Minibinder changes against a Flavobacterium DUF2691 family protein

The site on this DUF2691 family protein from Flavobacterium posed a mixed chemical problem. Acidic side chains lay among a tryptophan, several aliphatic residues and accessible backbone, so a binder had to accommodate charge, nonpolar surface and hydrogen bonding together. The starting design was an arginine-rich minibinder of 86 residues.

Target sequence: MIIKKIIIAGKSDETVLSITLKDILYCIDNPSSYKWNLLWIEGIGTYEDSILDFEAKINELNNGIQFEFDELIKLSDSMHQILELTLIADLKVEKLIRYETDTQMYKNCKYVIELIDSCFWEFTSSDINTIEIIKQKFDGVFDVENVNFLSL

Starting binder sequence: RLELRFELLRRLRRRARPRDGRRRARRRELMRRARLALAEDFEAFRAVVEQYAAEFGEPFDEDAAREEYRANAAPAKEIYDALRAQ

Backbone model:
């Protein structure tokens, strides 16, 4: 199984990344068929009564919070700026846990979506078709060299 | 719209990216605490950055911490006060 990671940095003249979680999620074919767990979020927005309390709640839960796909879209629309995010998906809910290593997470989850420093997304998946769609749709998309998933 | 941009914290995060899930989670927790501490006062912010440096084997740079605080404390306070008032 070949697992690829890409960086989605957007246009070079942007000071804040304009590509949203929703933009990335809409590239995935039949995304409602997957189970989704949010493992980490930090940001500025109006999600829930208190985004700060929501962040703390997720970060303390063993396996984060499971989201329906439509609720992920609502989350994306409610955020003015996301600073950090870790979101995982798979067909099997038992795979949606906090792993001891990143390699285990990337190996076991169909999708891993990460936002780094509000600067760029990292998208990791064996779904090569979706990766190609992302490369065609957005500016500033790069393959991650030296990522070795072949021994999985 | 107000946007948060943190130059020192970004550099610290980029310099070493631990692959251990527990160390990654700890780094994110400390980075979040540092951002919240910018909205409080310099000594709170300094303490968190100093703790990060100790835990992750990075040198502590007080001048960089003061510059980050000088540049970002006011916008951080404005944003986090608004979030707490929700």

All structures and effects described here came from computation, and none was checked by experiment. Each candidate was built on the best design so far and compared with it. Changes refer to the binder, and target residues are identified as such.

Candidate 1. R28L/R35V/L83Y/Q86N altered helix 2 and the C-terminal end. R28 had lain against target W40, hydrogen-bonded to T86 and formed salt bridges with E84 and E114, while R35 paired with target E42 and E84. L83 had rested on target I44, I51 and L52, and Q86 bonded to the backbone of target G45. The set was predicted to be severely damaging, and the binder could not be placed reliably. Losing positive charges beside acidic residues was a plausible cause, though no single change could be blamed.

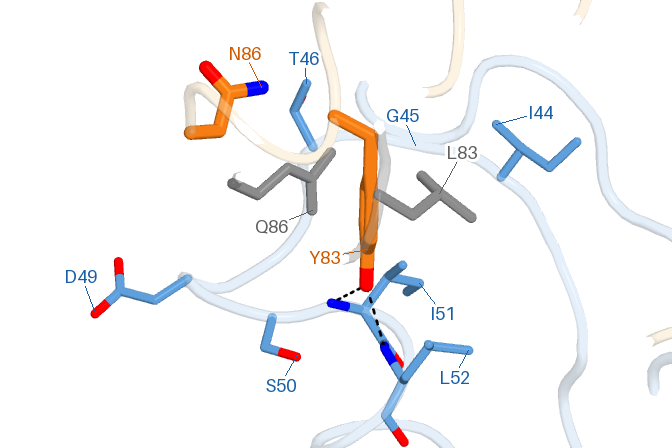
L83Y and Q86N near target I44, G45, I51 and L52, with old side chains gray, new ones orange and target residues blue. These views use one predicted model apiece and draw its polar contacts as dashes; the text counts only contacts that most of the models share.

Candidate 2. Q86A shortened the terminal glutamine that had hydrogen-bonded to the backbone of target G45. This was predicted to be harmful, and the binding arrangement became uncertain. Alanine has no side-chain hydrogen-bonding group, which suggested that the glutamine helped secure this end of the binder.

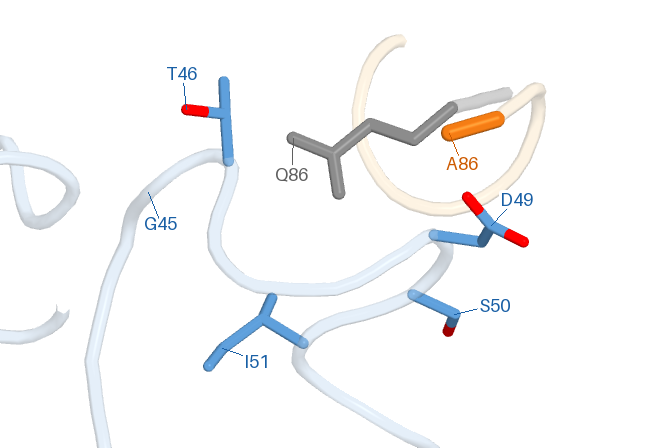
Q86A near target G45, T46 and I51.

Candidate 3. E3K/A25H changed a glutamate in the N-terminal loop that had touched target V16, and a helix 2 alanine with no lasting partner. The pair was predicted to be advantageous and became the best design so far. K3 reached target V16, H80 and Q81, while H25 lay against target W40 and N59 and bonded to the N59 backbone. Binder R5 gained a bond to the backbone of target T15, although L4 left target L83. Either new side chain could have helped by covering more surface.

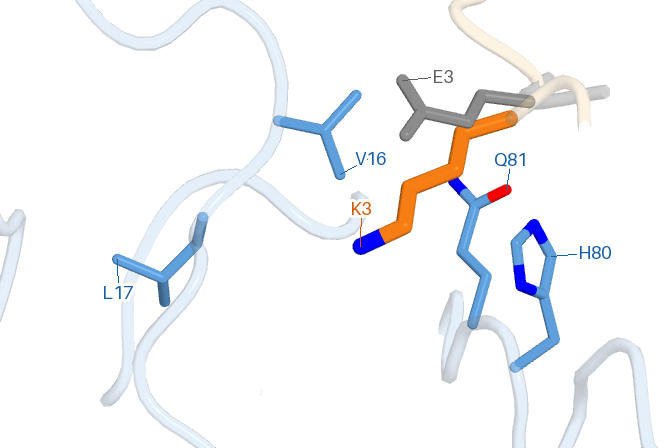
E3K beside target V16, H80 and Q81.

Candidate 4. L83Q put an amide in place of the helix 4 leucine that had rested on target I44, I51 and L52. The prediction was that this would be damaging. Q83 kept target I44 and I51 and bonded to the G45 backbone, but lost L52, and binder R24 lost its salt bridge to target E114. In this background, the new hydrogen bond apparently did not make up for those losses.

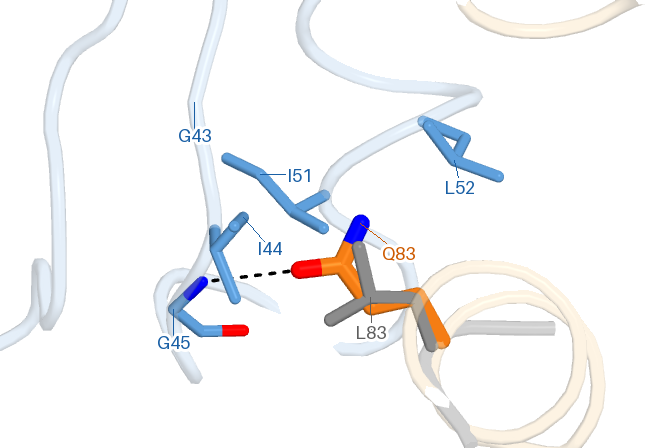
L83Q among target I44, G45, I51 and L52.

Candidate 5. K3E/R17S/Y80F/L83I restored the original glutamate where K3 had met target V16, H80 and Q81, and replaced a loop arginine that had no regular partner. In helix 4, Y80 had touched target L52, and L83 target I44, I51 and L52. Together the changes were predicted to be very harmful, leaving no dependable model of the complex. Undoing E3K or reshaping the nonpolar contact might have contributed, but their effects could not be separated.

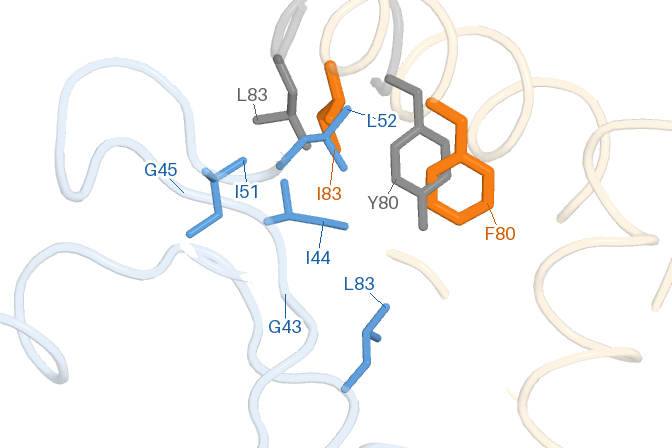
L83I and Y80F near target I44, I51 and L52.

Candidate 6. R19E/R28Q/I79V/L83Q spanned a loop and helices 2 and 4. R19 had made a backbone-to-backbone bond with target D102, and R28 had engaged target W40, E84 and T86. I79 had touched target I44, and L83 target I44, I51 and L52. The combination was predicted to be helpful, and all four changes were carried forward. E19 only grazed target T101 and D102, and Q28 kept target W40 and T86 without the salt bridge. V79, Q83 and now Y80 all met target I44, with Q83 also bonding to the G45 backbone. The contacts did not clearly explain the gain. Since L83Q alone had been unfavorable, its cost was probably offset or altered by its companions.

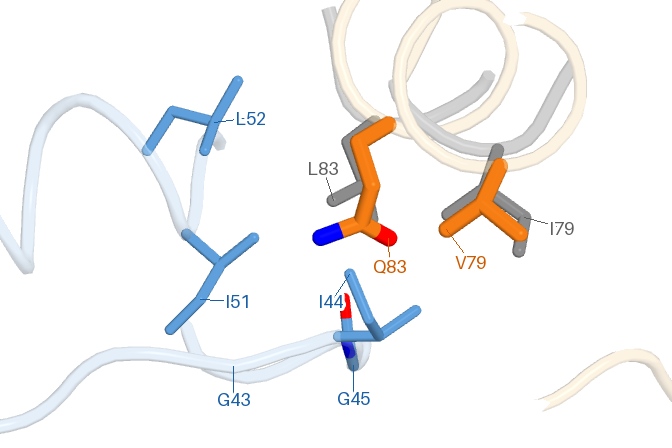
L83Q and I79V beside target I44, G45, I51 and L52.

Candidate 7. E19D shortened the loop glutamate that had brushed target T101 and D102. It was predicted to be tolerated, with no advantage, and was not kept. D19 made similarly faint contact with target E100, T101 and D102, so side-chain length seemed to matter little here.

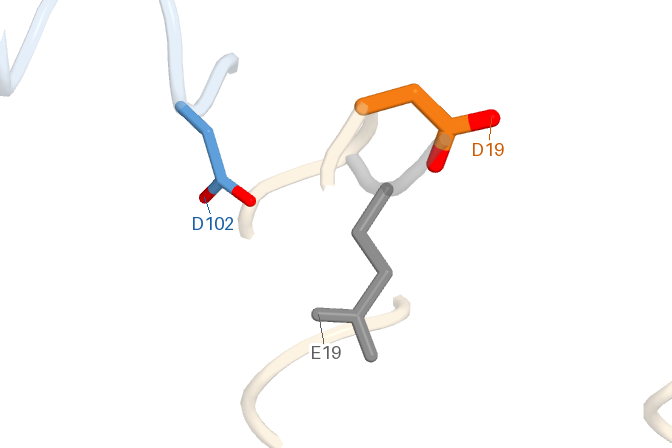
E19D near target D102.

Candidate 8. R22A/E58V removed charges from helix 2 and a loop, at positions that had no persistent target contact in the best design so far. The pair was predicted to be harmless but was not adopted. Neither replacement engaged the target, which probably explained the unchanged result, although binder R35 picked up contact with target L83.

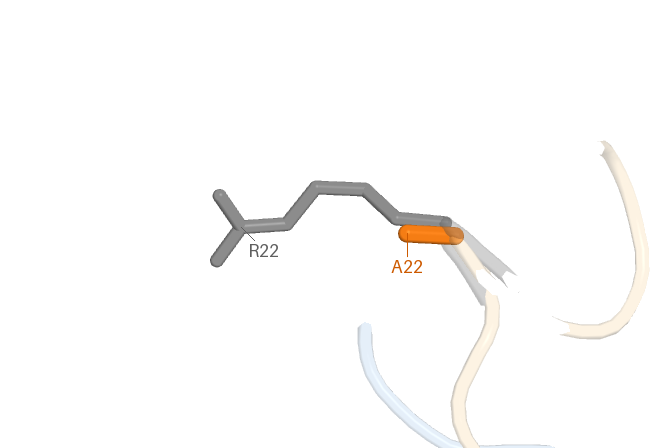
R22A, with no target residue near enough to be shown.

Candidate 9. R5H replaced an N-terminal loop arginine that had only skimmed target T15. The change was predicted to be neutral, and R5 stayed. H5 settled against target T15, and binder R10 gained a bond to the backbone of target D117. Extra contacts in a model evidently did not guarantee a better design.

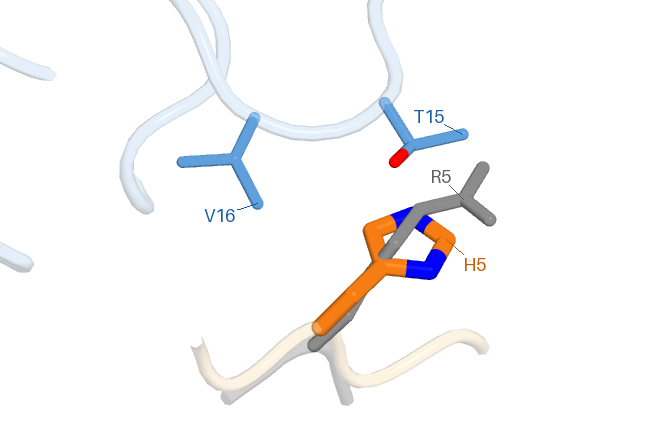
R5H beside target T15 and V16.

Candidate 10. H25Y enlarged the helix 2 ring that had lain against target W40. This was predicted to be tolerated without improving matters, so histidine remained. Y25 contacted target R98 instead, while binder Q28 gained a bond to target E84 and R35 touched target L83. The exchange of partners appeared to be roughly even.

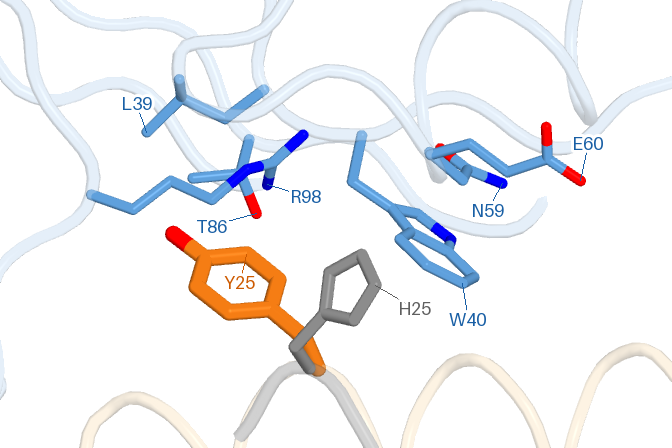
H25Y near target W40, N59 and R98.

Candidate 11. Q28R/E29Q/R33E/Q83E redistributed charge in helices 2 and 4. Q28 and E29 had touched target W40, with Q28 also bonding to target T86, and R33 had no settled partner. Q83 had met target I44 and the G45 backbone. The set was predicted to be harmful. R28 regained its salt bridge to target E84, but binder R35 lost its own, suggesting that the arginines competed. E83 kept the glutamine's contacts and added target I51, though a charge beside nonpolar residues may have been costly to shield from water.

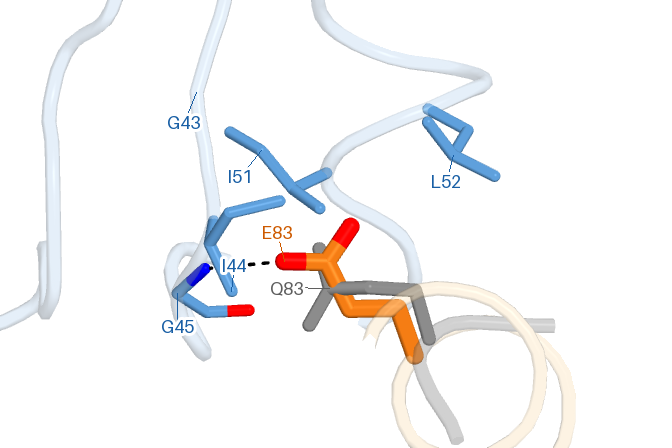
Q83E among target I44, G45, I51 and L52.

Candidate 12. R1L/R14G/Q28R/E29Q changed the N-terminus and helices 1 and 2. R1 had lain against target H80, and R14 had grazed target L150 and L152. Q28 and E29 had touched target W40, and Q28 had bonded to target T86. These changes were predicted to be strongly damaging. Yet L1 retained target H80, R28 bridged to target E84 and bonded to the L85 backbone, and Q29 bonded to target E60. Binder R13 lost its close contact with target E84. Glycine might have destabilized helix 1, but the contacts alone did not account for so large a decline.

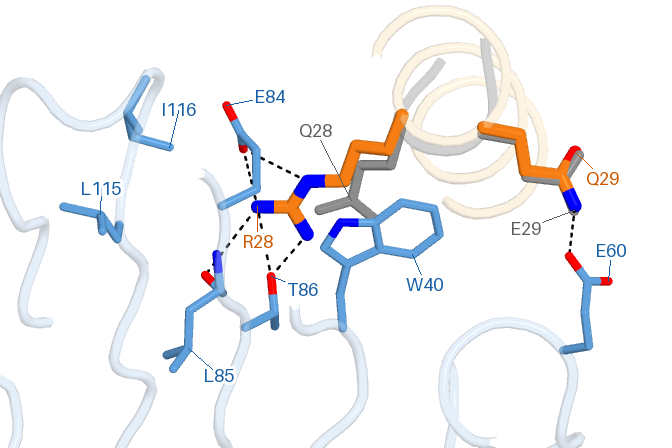
Q28R and E29Q near target W40, E60, E84, L85 and T86.

Candidate 13. R27Q neutralized a helix 2 arginine that had made no sustained contact with the target. This single change was predicted to be advantageous and gave a new best design so far. Q27 also stayed clear of the target. Elsewhere, binder R14 reached target F120 and E19 settled on target T101, while R17 approached the like-charged target K5 and R24 lost its bridge to target E114. The benefit was presumably indirect, perhaps from less repulsion within an arginine-crowded helix.

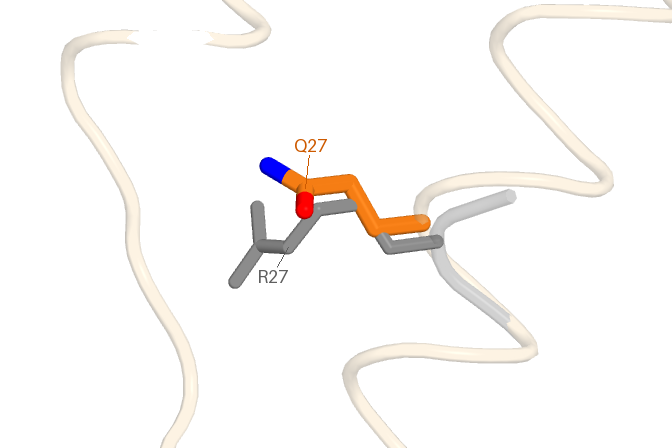
R27Q, with no target residue within drawing distance.

Candidate 14. R1E/R10M/Q28L/R32H replaced residues that had met target H80 (R1), D117 and C119 (R10), and W40 and E84 (Q28). R32, in helix 2, had lain across target W40 and E42, bonded to the L52 backbone and formed a salt bridge with E55. The combination was predicted to be damaging. E1 scarcely reached target H80, M10 kept its predecessor's partners, and L28 touched target W40 and E84 without a hydrogen bond. H32 retained only target E42. Its shorter reach was a likely contributor, though this was not isolated.

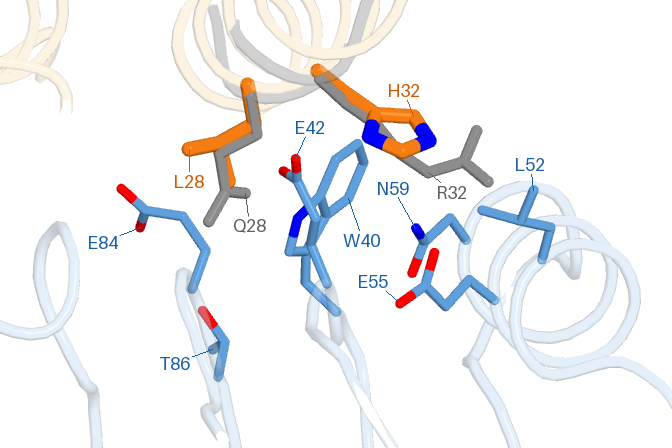
R32H and Q28L near target W40, E42, E55 and E84.

Candidate 15. R32M changed only the arginine that had linked target W40, E42, E55 and the L52 backbone. The effect was predicted to be severely harmful, and no trustworthy binding arrangement emerged. Methionine is long and flexible but lacks the charge and hydrogen-bond donors of arginine, so nonpolar contact alone appeared insufficient here.

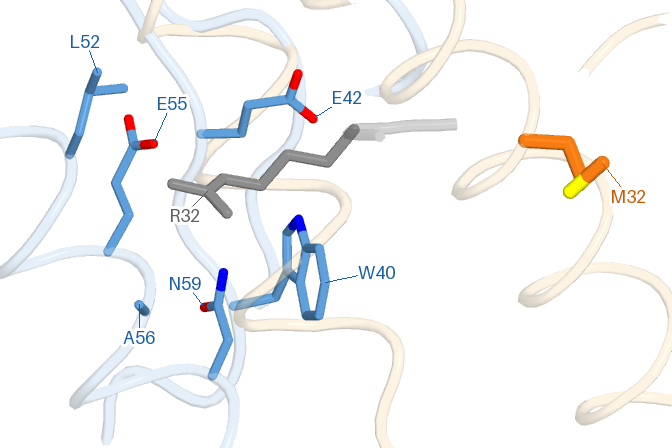
R32M overlaid on the earlier design's pose, near target W40, E42, L52 and E55.

Candidate 16. F6G/R10L/P18L/R84E included the helix 1 arginine that had lain against target D117 and C119. The other residues had made only light contact: F6 with target L83 and D117, P18 with target D102, and R84 with target L52. The set was predicted to be highly damaging. The binder shifted, G6 and L18 had no stable partners, and L10 merely brushed target D117, although E84 settled against target L52. Binder residues 1 to 3 all lost target H80. Greater loop flexibility after removing phenylalanine and proline may have allowed the slip.

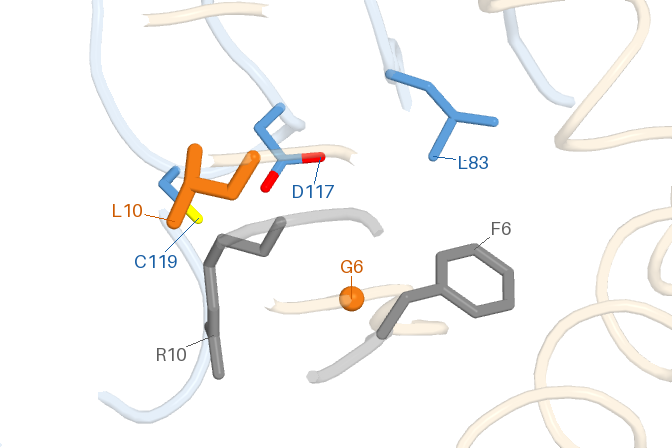
R10L and F6G near target L83, D117 and C119.

Candidate 17. L2V trimmed an N-terminal residue whose backbone had hydrogen-bonded to target H80. It was predicted to be harmless, with no gain, and leucine was retained. V2 made the same bond, as expected for an interaction that did not use the side chain.

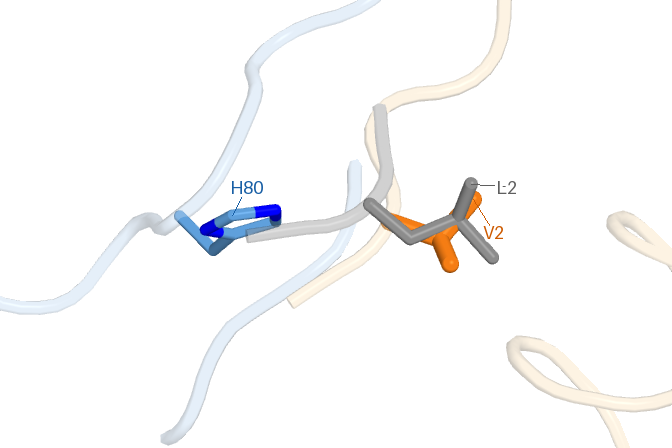
L2V beside target H80.

Candidate 18. R1H/R17N/G21H/R32Y altered two loop positions and two in helix 2. R1 had touched target H80, R17 had paired with target E122 near K5, and G21 had bonded to the target E100 backbone. R32 had engaged target W40, E42, L52 and E55. The changes were predicted to be very harmful. H1 kept target H80, and H21 spread across target R98 to T101, but N17 lost its partners and binder L2 and K3 let go of target H80. Y32 retained target W40 and E42 and hydrogen-bonded to E55, without the salt bridge or the L52 backbone bond. The lost charge pairs probably contributed, consistent with the other replacements of R32.

Candidate 18 was set aside, and the earlier design stood.

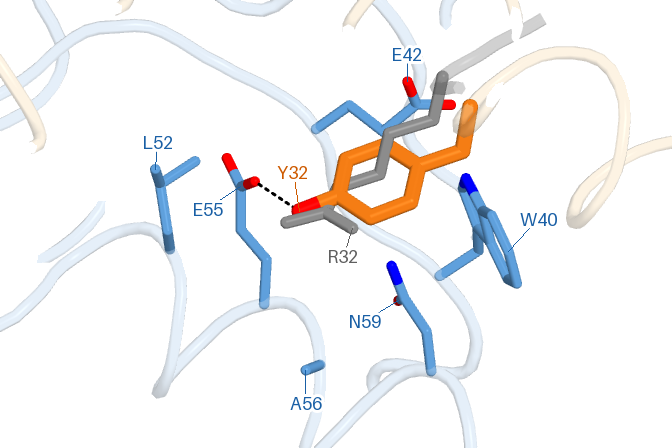
R32Y among target W40, E42, L52 and E55.

The best design overall was candidate 13, which carried E3K/R19E/A25H/R27Q/R28Q/I79V/L83Q. It was predicted to be a large improvement on the start, with a confidently modelled interface.

Final binder sequence: RLKLRFELLRRLRRRARPEDGRRRHRQQELMRRARLALAEDFEAFRAVVEQYAAEFGEPFDEDAAREEYRANAAPAKEVYDAQRAQ

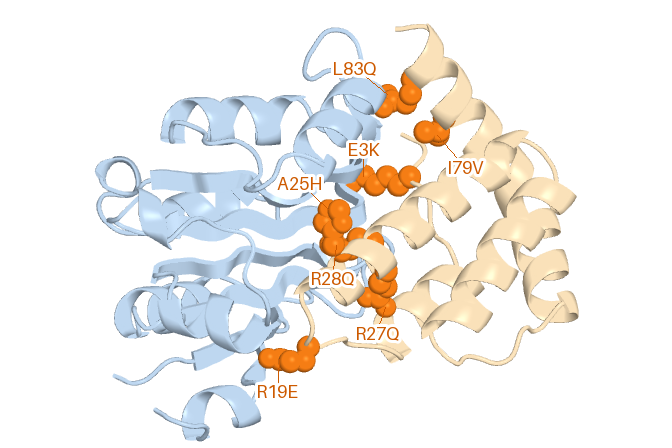
The whole final complex, with the target pale blue, the binder pale orange and side chains that differ from the start shown as orange spheres.

The predictions favored a binder that covered target W40 while offering polar partners to the acidic residues around it. The clearest preference was for arginine at binder position 32, reaching target W40, E42, E55 and the L52 backbone. Histidine or tyrosine served at position 25, and glutamine at 28 met target W40 and E84. Binder R13, R17, R24 and R35 supplied further salt bridges, and R10 lay against target D117 and C119, though none of these was tested alone.

At one end of the binder, the models favored backbone bonds from positions 2 and 4 to target H80 and Q81, with lysine at 3 alongside. At the other, they favored covering target I44 with V79, Y80 and Q83, and keeping Q86 for the G45 backbone. Glutamine at 83 was favorable only in combination. Positions 2, 5, 19, 22 and 58 accepted the substitutions described without apparent cost, and position 27 did better with glutamine than arginine. The predictions argued against removing the charge at 32, shortening Q86, loosening the N-terminal hold on target H80, or assuming that an added salt bridge would make a better design.